A methionine, set in a loop rich in leucine and proline, marks the binding site on this target, a putative endonuclease involved in recombination from Cyanobacteriota. Nothing here is measured: every structure and outcome is predicted.

Target sequence: MVLVLGFDPGRDKCGLALVETTGEIIEQQVVNSEEVISTLNNWLSRYVVGKMVMGNQTTASQWKEKLTASFATIPIEMVDERNSSLEARDRYWELYPARGLSALIPKGMRLPPRPIDDIVAIILVERSRDAI

Starting minibinder, 77 residues: LLELVRAIFREIQPILRETLRRAEQVIEELREKAKRDEKFREEYEEYKRMKRRNIRWSRRVIRLFKELIRRLEREEQ

Predicted complex (target, then binder):
Amino acid sequence: MVLVLGFDPGRDKCGLALVETTGEIIEQQVVNSEEVISTLNNWLSRYVVGKMVMGNQTTASQWKEKLTASFATIPIEMVDERNSSLEARDRYWELYPARGLSALIPKGMRLPPRPIDDIVAIILVERSRDAI
Amino acid sequence: LLELVRAIFREIQPILRETLRRAEQVIEELREKAKRDEKFREEYEEYKRMKRRNIRWSRRVIRLFKELIRRLEREEQ
């Protein structure tokens, strides 16, 4: 079983996801930036990860260098992350349909009740698979 | 009817406030990213537009509930 790790870097919070090649989500988590390495060490002790995927934002090079230093055997692929947070917003409601009074808010104005950096990480993995 | 409407109004207000709070958090994060990276500018602007729509819609909902409650209170007197 080959898993792909998605990583959405942020200043204070980061999104992490482990996705199977079939598209099945194995792990997803929003973590504080200082907990990224420890969280990844925990996942790598339990799962086989063949690739890491992260967004190509300007500041990504610092994280890429850090991850390469900590996990040298795992290749890192950079993907375009333009509009990924808007896509993640819509994906949240596909995964967790609105219930109760929240359903009264029009779809274009509904915001997830929690940070969704983990869903951004999932989207980045999906974008890495968008090959002909 | 009056008590049901009051209960719904009481429960929807924190949902509206939390939605705006979440929007403000995302906007601040995108503002910082857009300062350093042009590719986030479009998302930043879209979230600001969404926040403005949310404010307008929330005000309308609150006004309608207050008017409905006032009308129902008169009918029970």

Each variant alters the binder and is compared with the parent, the best design so far.

## Variant 1: A23R

A23, on binder helix 1, only grazes target L111. What does A23R do?

Result: Predicted affinity is lower, and the parent stays. No reliable pose emerges, but a long, charged side chain may fit poorly beside the leucine.

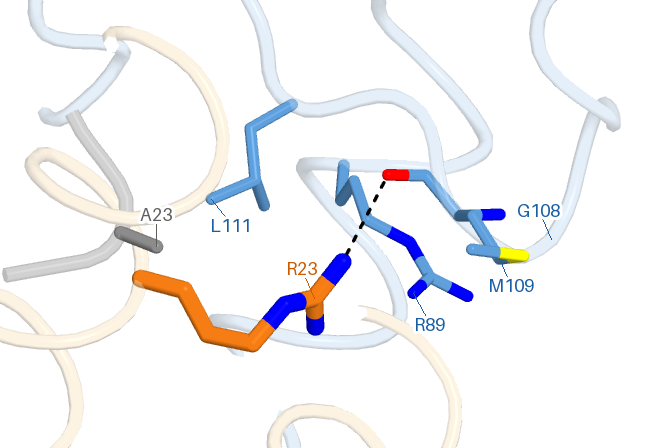
A23R near target R89, G108, M109 and L111, with the old side chain gray, the new one orange and target residues blue. The close-ups each come from a single predicted structure, whose polar contacts are dashed; the text counts only contacts that most of the models share.

## Variant 2: D37A

D37, in the binder's loop, rests against target T58 and hydrogen-bonds to its backbone and side chain. How does D37A fare?

Result: The variant is dropped, with much lower predicted affinity. Its placement is uncertain, though losing the carboxylate that accepts those bonds is a likely cause.

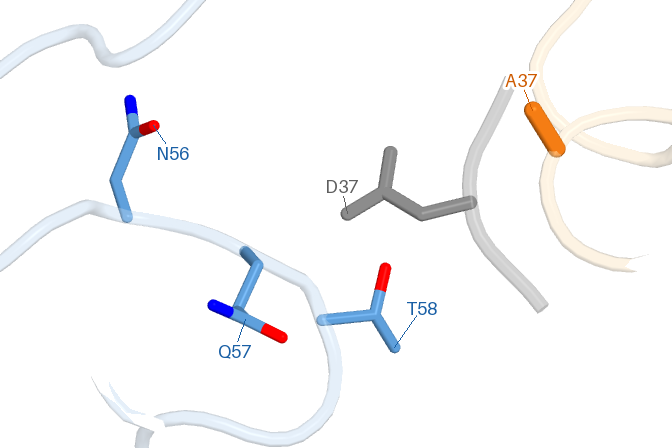
D37A laid onto the parent's pose, with target N56, Q57 and T58.

## Variant 3: R36Y and E43H

Binder R36 lies near the like-charged target R11 and makes a backbone hydrogen bond to T58. Binder E43 hydrogen-bonds to the target backbone from N83 to L86. What follows from R36Y with E43H?

Result: Predicted affinity is much lower, and neither substitution is kept. There is no dependable pose. Glutamate suits the exposed amides where a target helix begins, so its loss may matter, but R36Y could also contribute.

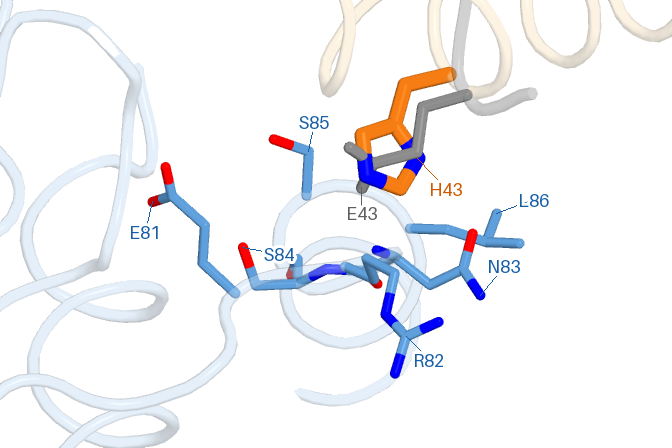
E43H with target E81 through L86.

## Variant 4: K39E and S58R

On binder helix 2, K39 touches target N56 and R82 and hydrogen-bonds to the N56 backbone, while S58 has no lasting contact. How do K39E and S58R perform together?

Result: The pair gives lower predicted affinity and is set aside. Without a trustworthy pose, contacts cannot explain the loss or assign it to either change.

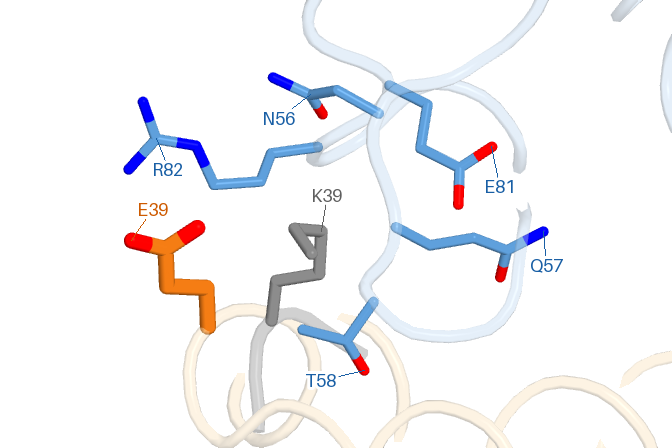
K39E with target N56, Q57, T58, E81 and R82.

## Variant 5: E46L and W57Y

Binder E46 leans on target L86, and binder W57 covers target L104, I105, P106 and M109. What happens with E46L and W57Y?

Result: The parent stays, as predicted affinity is lower. The binding geometry is unresolved. Tyrosine may cover less of this hydrophobic patch, though its effect cannot be separated from that of E46L.

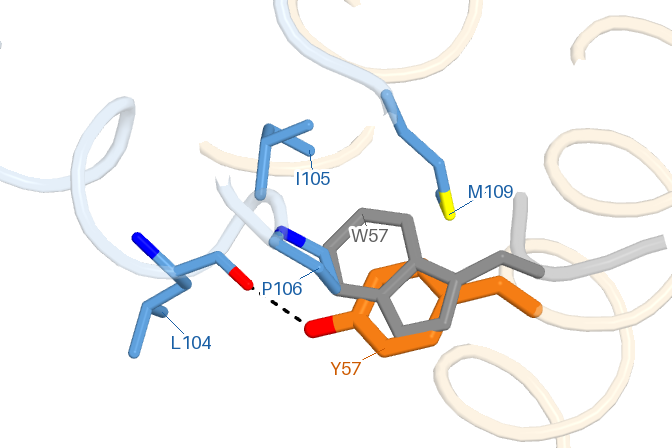
W57Y with target L104, I105, P106 and M109.

## Variant 6: R22L

R22, on binder helix 1, lies along target P113, R114 and P115. What is the effect of R22L?

Result: Predicted affinity is much lower, so arginine remains. No convincing pose is found; leucine perhaps lacks the reach and hydrogen-bond donors to engage this loop.

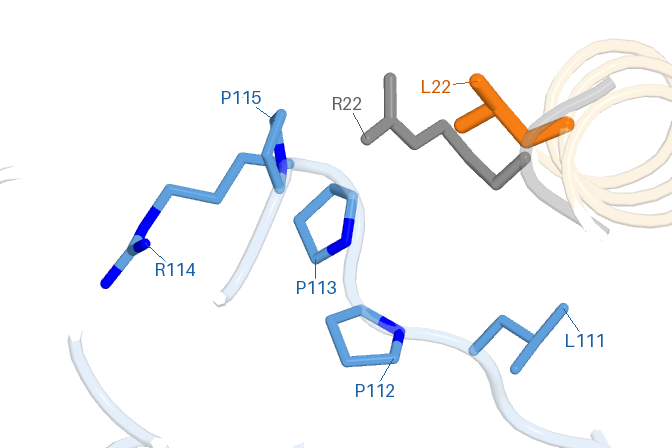
R22L laid onto the parent's pose, with target L111 through P115.

## Variant 7: W57I

Binder W57 spans the target patch of L104, I105, P106 and M109. How does W57I compare?

Result: Isoleucine has lower predicted affinity and is not kept. It reaches only target M109, while binder R22 loses target P115 and binder R53 loses M109. The patch seems to need a broad side chain as well as a hydrophobic one.

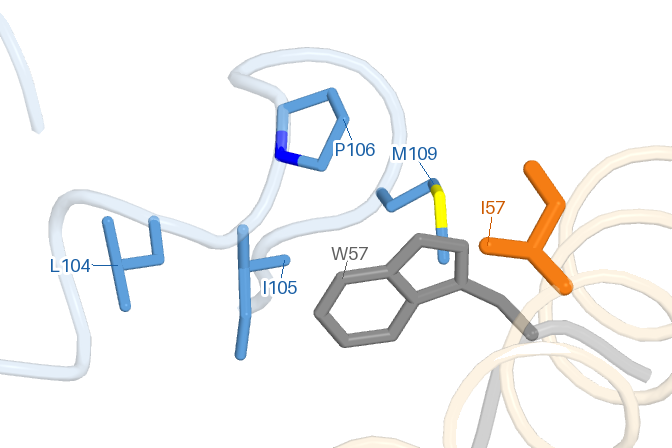
W57I with target L104, I105, P106 and M109.

## Variant 8: K39M

Binder K39 contacts target N56 and R82, with a hydrogen bond to the N56 backbone. What does K39M do?

Result: Predicted affinity is higher, and this becomes the parent. Methionine gives up the hydrogen bond but nestles against target N56, Q57, E81 and R82. Wider packing, with no positive charge beside R82, probably explains the gain.

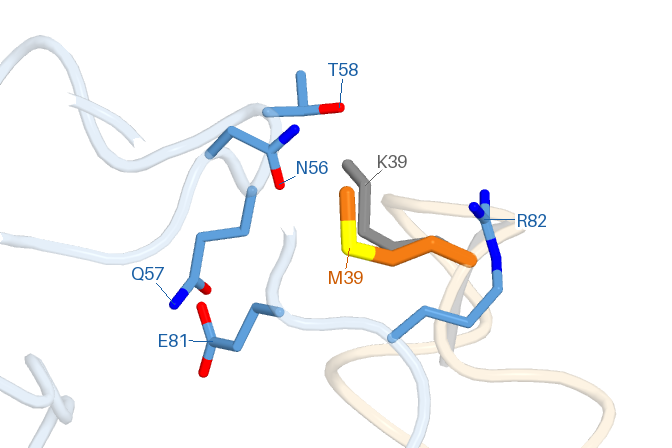
K39M with target N56, Q57, T58, E81 and R82.

## Variant 9: M50D

M50, on binder helix 2, sits against target R89, M109 and L111. How does M50D fare?

Result: With predicted affinity lower, methionine stays. Aspartate forms a salt bridge with target R89 but leaves M109 and L111, and binder E43 loses its bond to the target S84 backbone. The charge pair apparently cannot repay the lost packing.

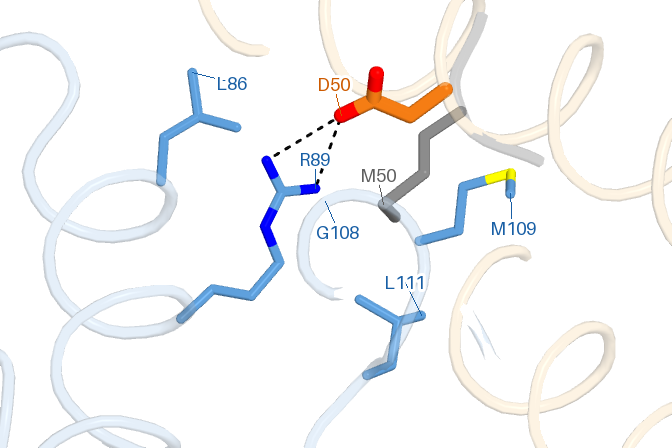
M50D with target L86, R89, G108, M109 and L111.

## Variant 10: K33I and R36K

In this parent, binder K33 just brushes target D8, P9, Q57 and E81, and binder R36 skims target T58 and T59. What comes of K33I with R36K?

Result: Predicted affinity is much lower, and both are discarded. The variant cannot be placed reliably, and such faint original contacts do not explain the large loss.

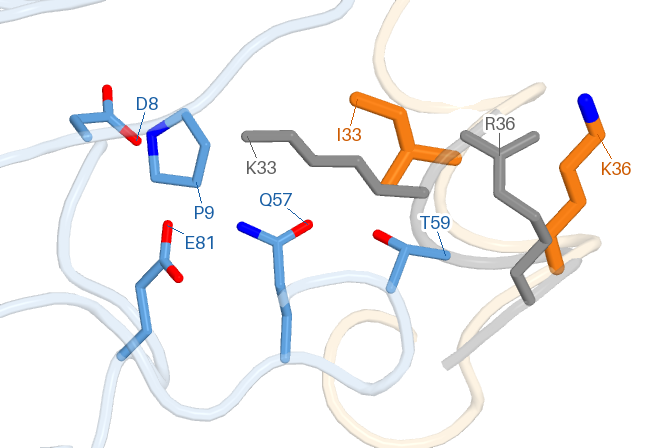
K33I and R36K laid onto the parent's pose, with target D8, P9, Q57, T59 and E81.

## Variant 11: I12F and Q25R

On binder helix 1, I12 scarcely reaches target L101 and L104, and Q25 has no consistent target partner. What do I12F and Q25R do?

Result: Both are carried forward, with higher predicted affinity. F12 meets target L101, L104 and I105, while R25 remains unengaged. Binder R22 shifts its hydrogen bonding from the target P112 and R114 backbone to that of L111. The larger ring plausibly fills out the hydrophobic patch, but neither substitution is tested alone.

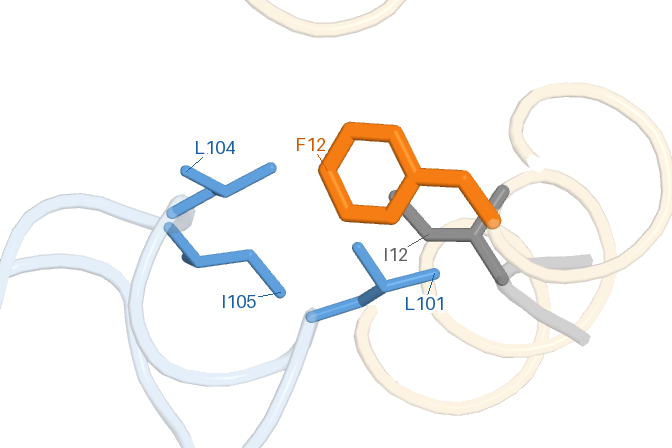
I12F with target L101, L104 and I105.

## Variant 12: T19N

T19, on binder helix 1, lightly touches target I105, M109 and L111. How does T19N compare?

Result: Higher predicted affinity makes this the new parent. N19 presses against target I105 and hydrogen-bonds to the backbone of M109 and L111. Its amide likely reaches loop atoms that threonine cannot. Elsewhere, binder Y47 replaces E43 in bonding to the target S85 side chain.

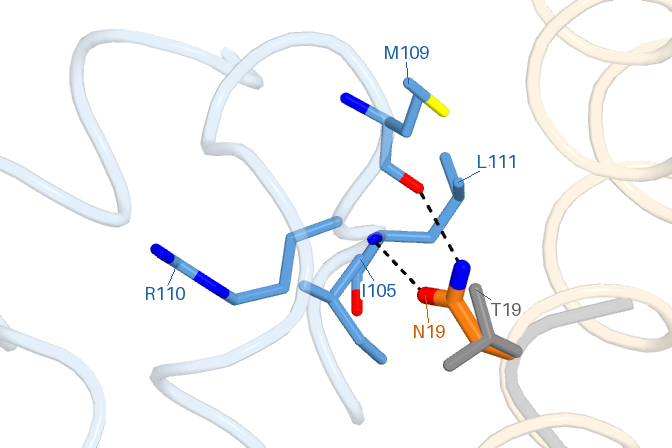
T19N with target I105, M109, R110 and L111.

## Variant 13: F40H and E43I

Binder F40 rests on target Q57, and binder E43 hydrogen-bonds to the backbone of target S84, S85 and L86. What happens with F40H and E43I?

Result: Predicted affinity is lower, and the parent stands. H40 only grazes target Q57, I43 hardly meets target N83 and S85, and binder D37 loses hold of target T58. Isoleucine's inability to cap the helix may contribute, although the two changes are confounded.

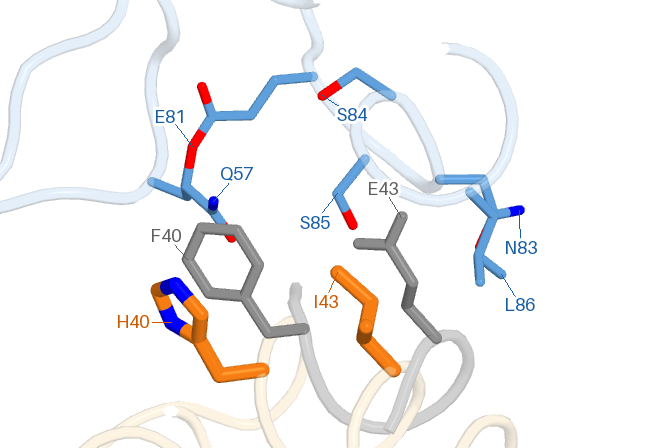
F40H and E43I with target Q57, E81 and N83 through L86.

## Variant 14: E11A

E11, on binder helix 1, lies against target L101. What is the effect of E11A?

Result: Predicted affinity is essentially unchanged, and the parent is retained. Alanine makes only glancing contact with L101, suggesting that glutamate adds little there.

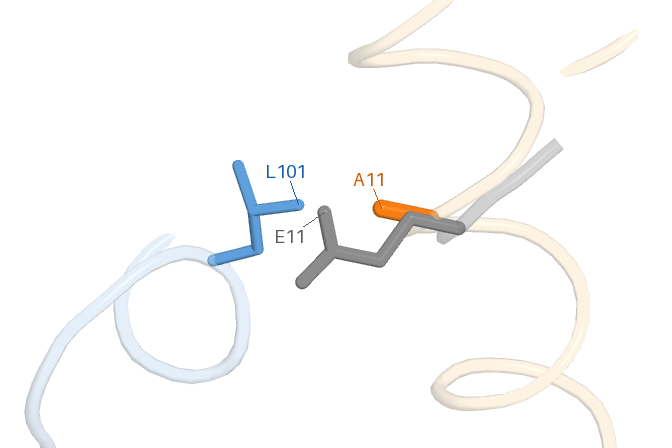
E11A with target L101.

## Variant 15: N19V

Binder N19 touches target I105 and bonds to the backbone of M109 and L111. How does N19V fare?

Result: Valine is rejected, its predicted affinity much lower. It merely brushes those residues, and binder A23 loses contact with target L111. Like threonine, valine is short and branched, supporting the inference that this position benefits from an amide reaching the backbone.

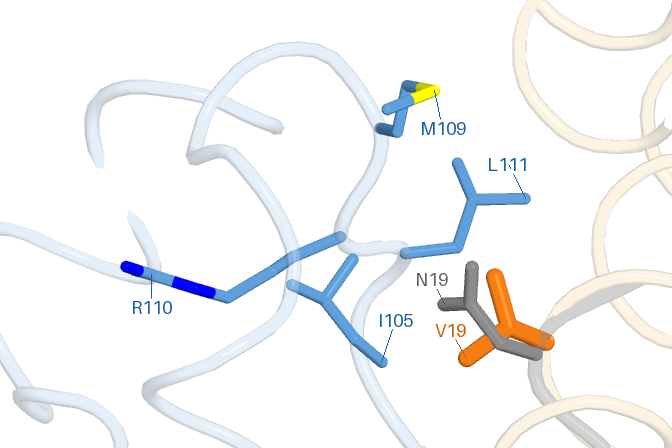
N19V with target I105, M109, R110 and L111.

## Variant 16: D37E

Binder D37 fits against target T58, bonding to both its backbone and its hydroxyl. What does D37E do?

Result: Predicted affinity is much lower, so aspartate stays. E37 makes only a backbone hydrogen bond to T58, while binder M39 loses target N56 and E81, and binder I8 loses target L101. Taken with D37A, this suggests that the carboxylate must sit at just the right distance.

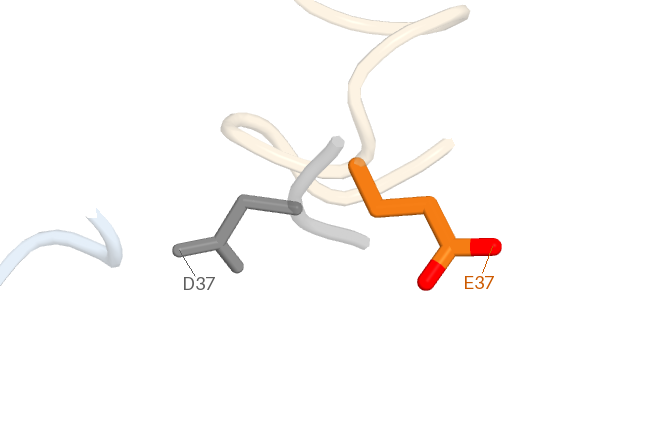
D37E with the parent laid onto the new pose and no target residue close enough to draw.

## The best design

Variant 12 is best overall. It carries I12F, T19N, Q25R and K39M, and its predicted affinity is much higher than that of the starting design, with a confidently modelled interface.

Final sequence: LLELVRAIFREFQPILRENLRRAERVIEELREKAKRDEMFREEYEEYKRMKRRNIRWSRRVIRLFKELIRRLEREEQ

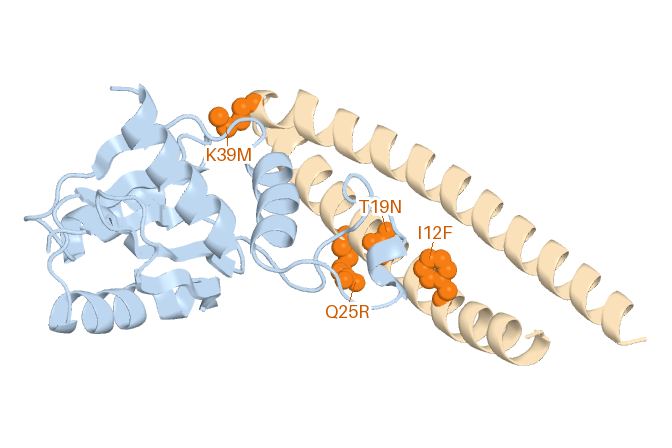
The final complex, with the target pale blue, the binder pale orange and side chains that differ from the start as orange spheres.

## What this target wants

The predictions favor closely fitted polar groups facing the target's backbone: binder N19 at target M109 and L111, binder D37 at target T58, and binder R22 along target L111 to P113. Binder E43 at the start of the target's S84 helix appears to belong with them, though it is only changed in pairs.

They also favor generous nonpolar packing: binder W57 over target L104, I105, P106 and M109, binder M50 against target M109 and L111, and binder M39 between target N56 and R82. Binder F12 on the target L101 patch probably helps, although it arrives together with Q25R. Binder position 11 tolerates alanine.

The predictions argue against shortening or lengthening binder D37, placing short branched residues at 19, shrinking W57, replacing R22 with leucine, putting arginine at 23, or trading the packing of M50 for a salt bridge.